Interviewer: The target is the bacterial divalent-cation tolerance protein CutA.

Target sequence: MNPPAPSQVLIALSTAPDEAAATAIARAMVEARVAACVNIVPQLRSIYRWRGRVEEAGEWLLLIKTAADRRTDLQRVLDELHPYEVPELVFIDVVDGLPAYLRWVLDETREGTPGTAA

Starting antibody Fv, numbered sequentially along each chain: VH: EVQLVQSGAEVKKPGESLKISCKGSGYAFHIFFTGWVRQMPGKGLEWMGDILPKNSKITYSEKFKVQVTISADKSISTAYLQWSSLKASDTAMYYCAREKFIARDGSHYFMDYWGQGTLVTVSS VL: DIVMTQTPLSLSVTPGQPASISCRSSQSLLHSDGNTYLHWYLQKPGQSPQLLIYKVSNRFSGVPDRFSGSGSGTDFTLKISRVEAEDVGVYYCSQTLQTPITFGQGTKVEIK

The two are predicted to dock like this:
């Protein structure tokens, strides 16, 4: 039996400025099949340096389950819908997982499935 | 599909009021600035101002500050440009555009998607 | 206000030939964050403007690679390596370093 390789699945991390934006981006990603699932984690405190100053902002975390072969299209969807030119987007390798779950992520991110009416 | 759809062409007389609209769809309208740009007949582009519907933050070009009112209704994803008393010199094409942040602090933009334009003609 | 000056104001080009448009700003468009806030738009006949290039040299999604931007400080150039019939229209540079956002006068590109 040949279970899916964990490296075919990625976790992507991104952020949104409020819950409505996070929801709109997450929904679009799932509808476009560039993500199987997006977890929205409320009320992050982001602390970062910008233009020589340490700043703080409240944000929403997007935990994105996707396939490695969908990276480019996921970036395109995010770029079109995110208000920032350079939004946070990083990918984390999956080292292991339940085979059925990994298979589900791969199956739900296949390009070419007819979309529902908008 | 990101779209901005503007209200139809208007023919008006001097002194009349007017409110034109710009409806955004296919994106979270409230977290983008929507800007307004004027193009007088045969002329170039002039930025008039913009609005961020999330908090109703409005910036006007000083040239247009007292001539127009910019507003939005985020519940219907629509921005508005309004005159209380039109002048013949207001005859122009008016575009709305979505402004995308370059800087993380929201201070700088470029206009990535534009509406189709609304022609406003003001003649006696 | 930052004044944006384009040259030439009109350009007639044989299809397949290169075209070059200059844009000069009245002050440097370089911000202390390292970005240069200069963008290029195209308005095809009877259409609304469309974004071509942002931050001097970054092509917007779907823009053909025959379009390229360059420059720094106050002097910027848009190049079209091989002009096609669909490239006809008015090209505008724009700055977003400071409010109000300002545009150049436009450069009309025609085929012939």
């Amino acid at each position: 039996m040949n279970p899916p390789a964990p490296s075919q699945v990625l976790i992507a991390l991104s952020t949104a400025p409020d819950e409505a934006a996070a929801t709109a981006i997450a929904r679009a990603m799932v509808e476009a099949r560039v993500a199987a699932c997006v977890n929205i984690v409320p009320q992050l405190r982001s602390i970062y340096r910008w233009r020589g100053r340490v700043e703080e902002a409240g944000e929403w975390l997007l935990l994105i389950k996707t396939a490695a072969d969908r990276r480019t299209d996921l970036q395109r969807v995010l770029d079109e819908l995110h208000p920032y030119e350079v939004p946070e987007l990083v990918f984390i390798d999956v080292v292991d997982g339940l085979p059925a779950y990994l298979r589900w992520v791969l199956d739900e991110t296949r390009e070419g499935t007819p979309g529902t009416a908008a | 599909e990101v779209q901005l759809v503007q209200s139809g062409a208007e023919v008006k007389k001097p002194g009349e009021s007017l409110k034109i609209s710009c409806k955004g769809s296919g994106y979270a309208f409230h977290i983008f600035f929507t800007g307004w740009v004027r193009q007088m007949p045969g002329k170039g582009l002039e930025w008039m101002g913009d609005i961020l519907p999330k908090n109703s933050k409005i910036t006007y070009s000083e040239k247009f500050k007292v001539q127009v009112t910019i507003s939005a209704d985020k519940s219907i994803s629509t921005a508005y440009l309004q005159w209380s008393s039109l002048k013949a010199s207001d005859t122009a094409m008016y575009y709305c555009a979505r402004e995308k942040f370059i800087a993380r602090d929201g201070s700088h933009y470029f206009m990535d998607y534009w509406g189709q334009g609304t022609l406003v003609t003001v003649s006696s | 206000d930052i004044v944006m000056t384009q040259t030439p104001l009109s350009l007639s080009v044989t299809p397949g030939q290169p075209a070059s448009i200059s844009c000069r700003s009245s002050q440097s468009l370089l911000h202390s964050d390292g970005n240069t806030y200069l963008h290029w738009y195209l308005q095809k006949p009877g259409q609304s403007p469309q974004l071509l290039i942002y931050k001097v040299s970054n092509r917007f999604s779907g823009v053909p690679d025959r379009f390229s931007g360059s420059g720094s400080g106050t002097d910027f150039t848009l190049k079209i390596s091989r002009v096609e019939a669909e490239d006809v229209g008015v090209y505008y540079c724009s700055q977003t370093l400071q409010t109000p956002i300002t545009f150049g006068q436009g450069t009309k590109v025609e085929i012939k």

All structures and effects on binding are computed predictions, untested by experiment.

How does heavy-chain A28Y+Y113H fare?

Designer: It scores far below the starting template. In CDR-H1, A28 grazes target A21 and A24, while Y113 in CDR-H3 hydrogen-bonds to target E80. The mutant cannot be placed reliably. Tyrosine may crowd the helix, or histidine may fall short of E80.

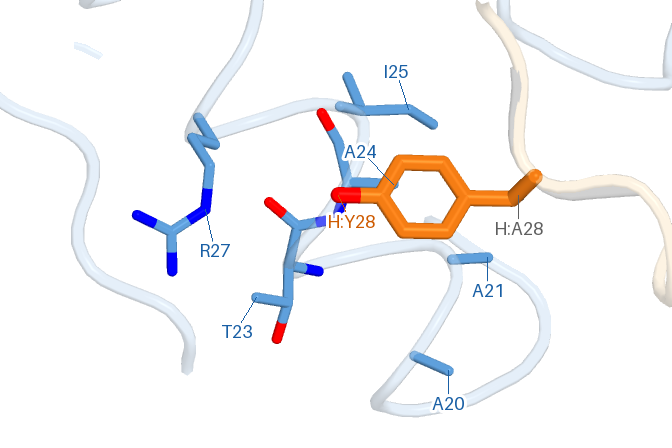
Heavy-chain A28Y is overlaid on the template pose, with the old side chain gray, the new one orange and target residues, including A21 and A24, blue. Only one of the repeated predictions is pictured each time, with dashes for its possible hydrogen bonds; some don't hold up in repeat predictions, and the text doesn't count them.

Interviewer: What about heavy-chain I31F+F32V, in CDR-H1?

Designer: It is much less likely to bind, by the model. I31 rests against target A21 and P83, and F32 against L81, H82 and P83. The new contacts are uncertain, but shifting the aromatic ring could overfill one site and underfill the other.

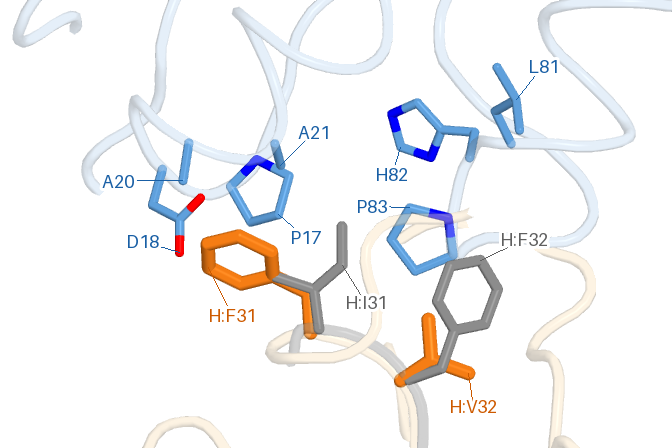
Heavy-chain I31F+F32V is overlaid on the template pose near target A21, L81, H82 and P83.

Interviewer: And heavy-chain Y27H + light-chain Y37W?

Designer: That is inferior by the score. Heavy-chain Y27 brushes target L81, and Y37 in CDR-L1 hydrogen-bonds to target R51. No dependable pose emerges, though losing the Y37 hydroxyl is a plausible cost.

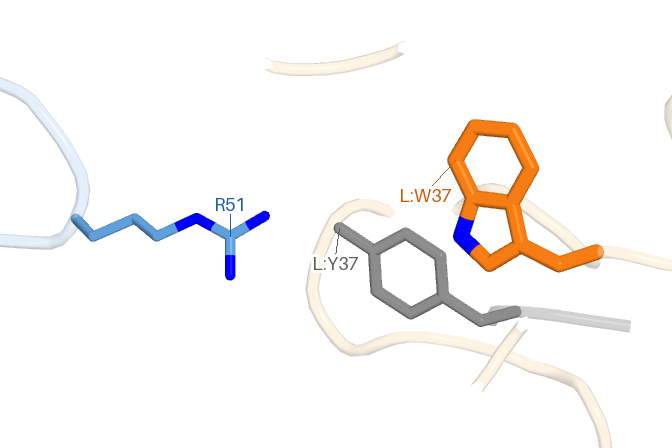
Light-chain Y37W appears beside target R51.

Interviewer: What does heavy-chain H30M+H108I do?

Designer: It is predicted to be deleterious. H30 in CDR-H1 hydrogen-bonds to target D18 and lies against A20, while H108 in CDR-H3 skims target R51. Hydrophobic replacements may suit these charged neighbors poorly, although their placement is unresolved.

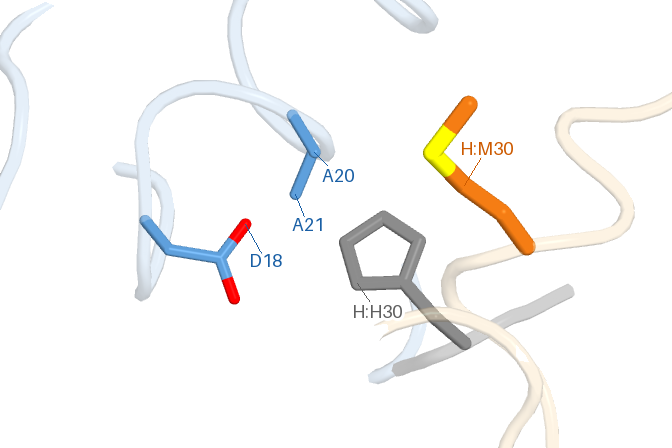
Heavy-chain H30M is shown with target D18, A20 and A21.

Interviewer: How about heavy-chain Y27R + light-chain H31F?

Designer: It scores far below the template, where heavy-chain Y27 lightly meets target L81 and light-chain H31 leans on target R51. Without a trustworthy pose, I can only suggest that a charge beside leucine, or a less polar ring beside arginine, is unfavorable.

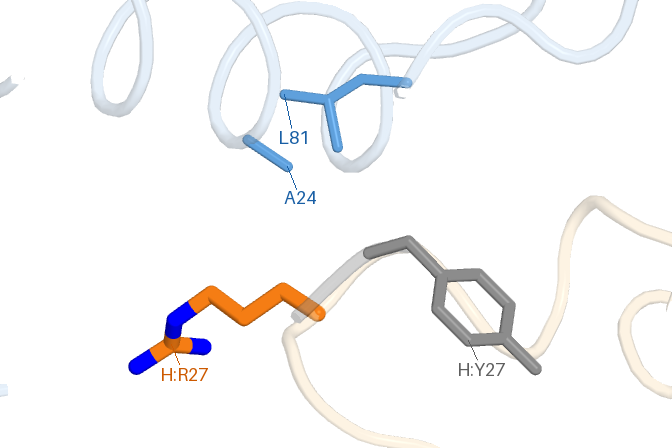
Heavy-chain Y27R is overlaid on the template pose near target A24 and L81.

Interviewer: And heavy-chain F32M + light-chain D33A?

Designer: That is predicted to be strongly deleterious. It removes both the ring against target L81, H82 and P83 and a CDR-L1 salt bridge to target R51. Either loss could matter, and the resulting arrangement is unclear.

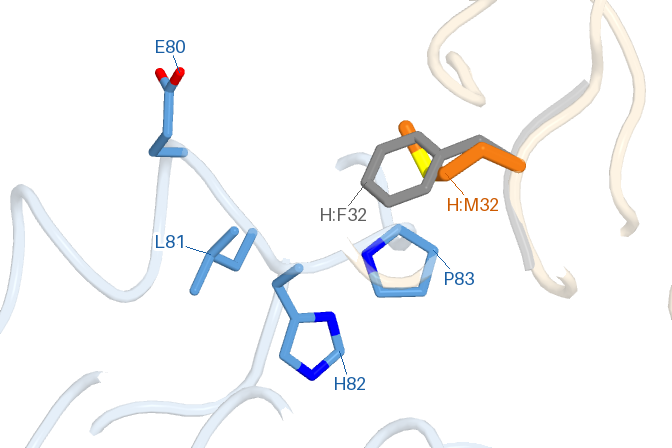
Heavy-chain F32M appears with target L81, H82 and P83.

Interviewer: What happens with heavy-chain K100N+D105A, in CDR-H3?

Designer: It is far inferior by the score. K100 hydrogen-bonds to the backbone of target D79 and H82 and lies along P83 and Y84, while D105 pairs with target R51. The new pose is uncertain, but asparagine probably lacks lysine's reach, and alanine cannot form a salt bridge.

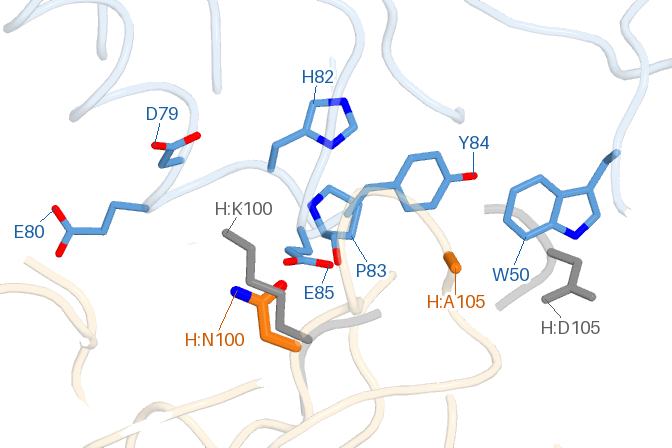
Heavy-chain K100N+D105A is overlaid on the template pose near target D79, H82, P83 and Y84.

Interviewer: What about heavy-chain F101Q + light-chain I101P?

Designer: It scores above the template and replaces it. Like phenylalanine, heavy-chain Q101 contacts target Y84 and makes backbone-to-backbone hydrogen bonds with P83 and E85, which need no ring. Light-chain position 101, in CDR-L3, has no consistent target contact before or after. Heavy-chain K100 gains contact with target E85, while heavy-chain D105 loses its salt bridge. These changes do not clearly explain the gain.

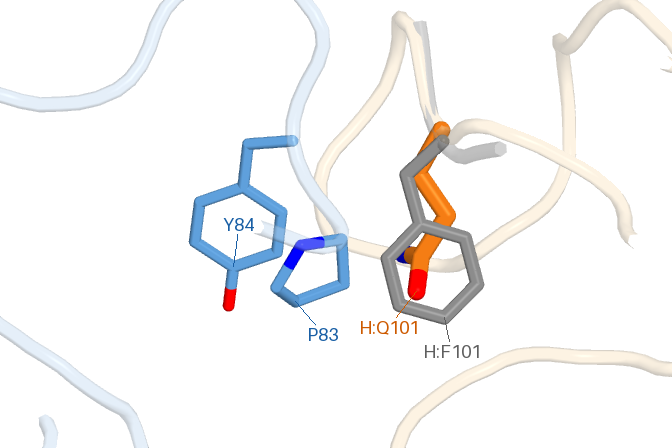
Heavy-chain F101Q is shown beside target P83 and Y84.

Interviewer: How does heavy-chain F32M + light-chain Y37R compare?

Designer: By the model, it is much less likely to bind than the new template. Its placement is unreliable, but the F32 ring is gone again. Light-chain Y37 now only grazes target R51, and an arginine there could repel it.

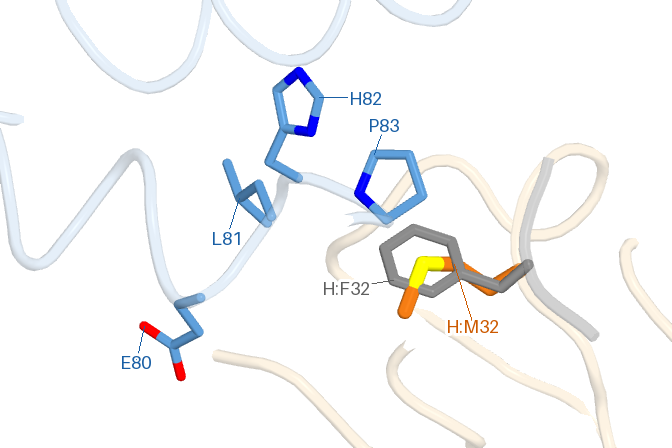
Heavy-chain F32M is drawn with target E80 through P83.

Interviewer: And heavy-chain A103D+S107K, in CDR-H3?

Designer: That is predicted to be about neutral, so the template stays. Where A103 brushes target W50 and R51, D103 settles against W50 and forms a salt bridge with R51. However, K107 loses serine's faint contact with R51, and light-chain H31 stops leaning on it. Gains and losses may cancel.

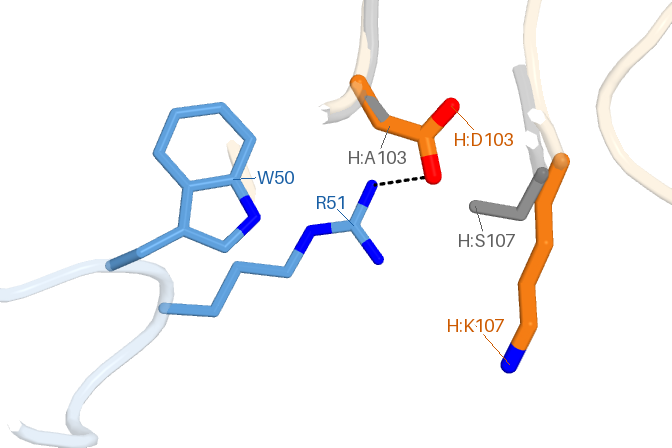
Heavy-chain A103D+S107K appears near target W50 and R51.

Interviewer: What about heavy-chain I31S+A103D?

Designer: It is superior by the score and becomes the template. S31 trades isoleucine's contacts with target P17, A21 and P83 for a hydrogen bond to D18. D103, like alanine, only skims target W50 and R51 here. Elsewhere in the heavy chain, A28 gains contact with target A20, K100 loses contact with P83, and H30 and H108 lose hydrogen bonds to D18 and R51, respectively. A small hydroxyl group may suit D18, but serine's effect is not isolated.

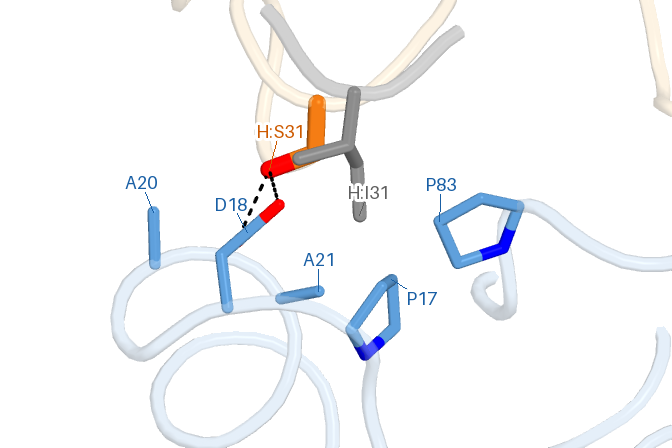
Heavy-chain I31S is shown with target P17, D18, A21 and P83.

Interviewer: How does heavy-chain K54R+Q101F do?

Designer: It scores below the template. R54 in CDR-H2 keeps lysine's salt bridge to target D18 and fits against it more closely. F101 keeps the backbone bonds and adds contact with target P83, while heavy-chain F32 loses target L81. The restored ring might disturb nearby packing, though either mutation could be responsible.

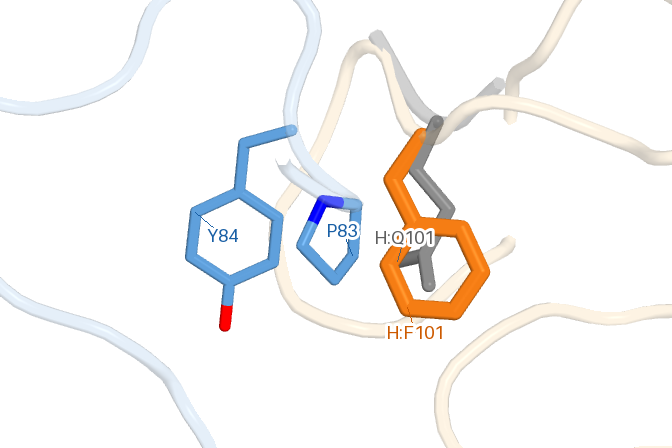
Heavy-chain Q101F appears beside target P83 and Y84.

Interviewer: And heavy-chain Y27R+D103N?

Designer: It is predicted to be highly deleterious. Y27 has only glancing contact with target L81, as D103 does with W50 and R51, and the mutant's pose is unresolved. Removing a negative charge near R51 may hurt. Both designs containing Y27R fall sharply, which makes it a suspect too.

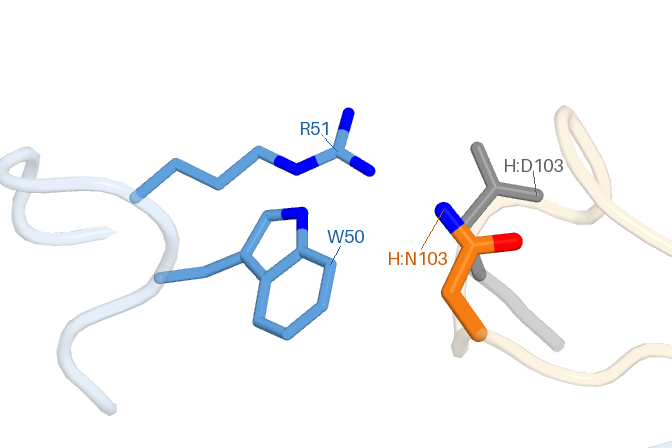
Heavy-chain D103N is overlaid on the template pose near target W50 and R51.

Interviewer: What does heavy-chain H30S+S107E do?

Designer: It is more likely to bind, by the model, and becomes the template. E107 forms a salt bridge with target R51, where serine has no lasting contact. S30 touches target A20 more lightly than histidine, and neighboring S31 gains a hydrogen bond to the backbone of target A21. Charge pairing and extra room beside the helix may both help.

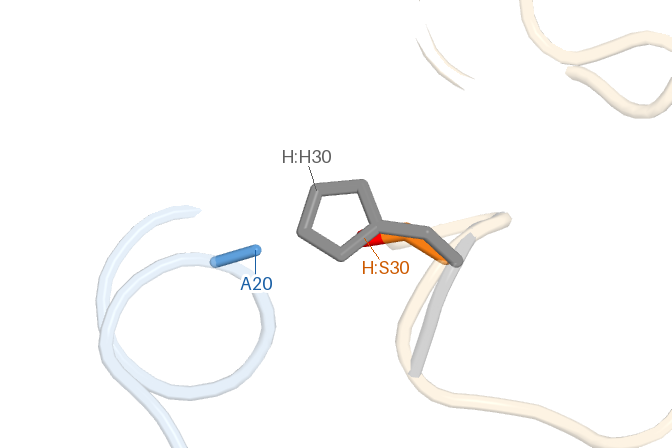
Heavy-chain H30S is shown next to target A20.

Interviewer: And heavy-chain Q101F+D103E?

Designer: It is inferior by the score, so neither mutation is kept. F101 makes the same contacts as glutamine, and the longer E103 rests more fully against target W50. Heavy-chain D105 regains its salt bridge to target R51, while heavy-chain I102 loses contact with target E85. The contacts leave the decline unexplained.

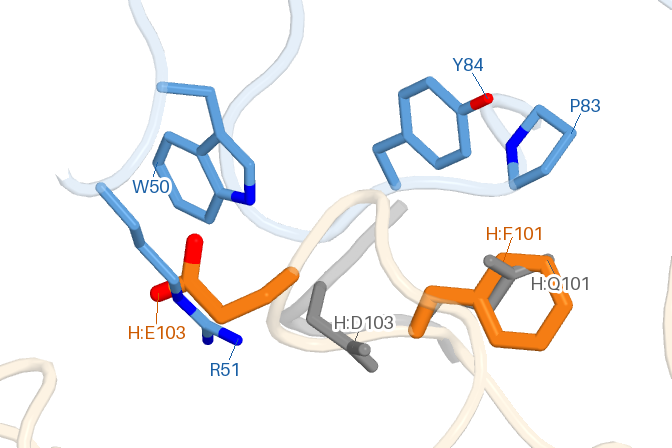
Heavy-chain Q101F+D103E appears with target W50, R51, P83 and Y84.

Interviewer: Which design is best overall?

Designer: The one carrying heavy-chain H30S+I31S+F101Q+A103D+S107E and light-chain I101P. It scores far above the start, and its interface is predicted with confidence.

Its sequence is: VH: EVQLVQSGAEVKKPGESLKISCKGSGYAFSSFFTGWVRQMPGKGLEWMGDILPKNSKITYSEKFKVQVTISADKSISTAYLQWSSLKASDTAMYYCAREKQIDRDGEHYFMDYWGQGTLVTVSS VL: DIVMTQTPLSLSVTPGQPASISCRSSQSLLHSDGNTYLHWYLQKPGQSPQLLIYKVSNRFSGVPDRFSGSGSGTDFTLKISRVEAEDVGVYYCSQTLQTPPTFGQGTKVEIK

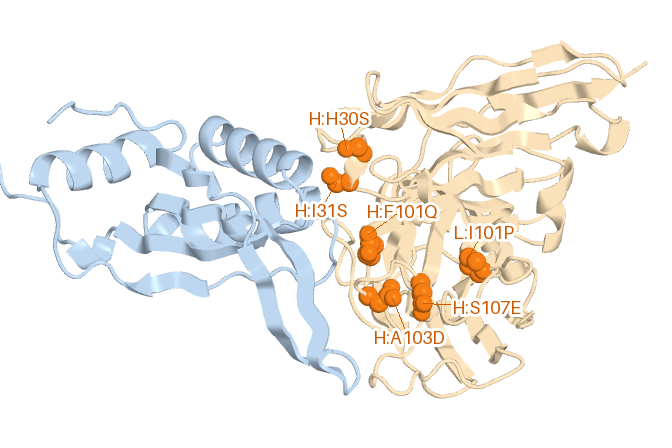
The whole complex shows the target in pale blue and the binder in pale orange, with side chains that differ from the start as orange spheres.

Interviewer: What does this target want from a binder?

Designer: The predictions favor a grip on target D79 through E85. In the heavy chain, aromatic F32 covers target L81, H82 and P83, the long K100 and R98 reach the target backbone, and Y113 hydrogen-bonds to target E80. Heavy-chain position 101 binds through its backbone, with glutamine designs scoring above their phenylalanine counterparts. Heavy-chain I102 and F110 and light-chain Y54 supply bulky side chains around target E85.

Around that core, they favor complementary charges: acidic heavy-chain E107 and light-chain D33 for target R51, and basic heavy-chain K54, heavy-chain R104 and light-chain K55 for target D18, E59 and E85, respectively. Beside target A20 and A21, they favor small heavy-chain residues: A28, S30 and S31.

They disfavor designs that replace heavy-chain Y27 or F32, enlarge heavy-chain A28, shorten heavy-chain K100 or alter the light-chain residues facing target R51. Since the mutations come in pairs, each single-position preference remains an inference.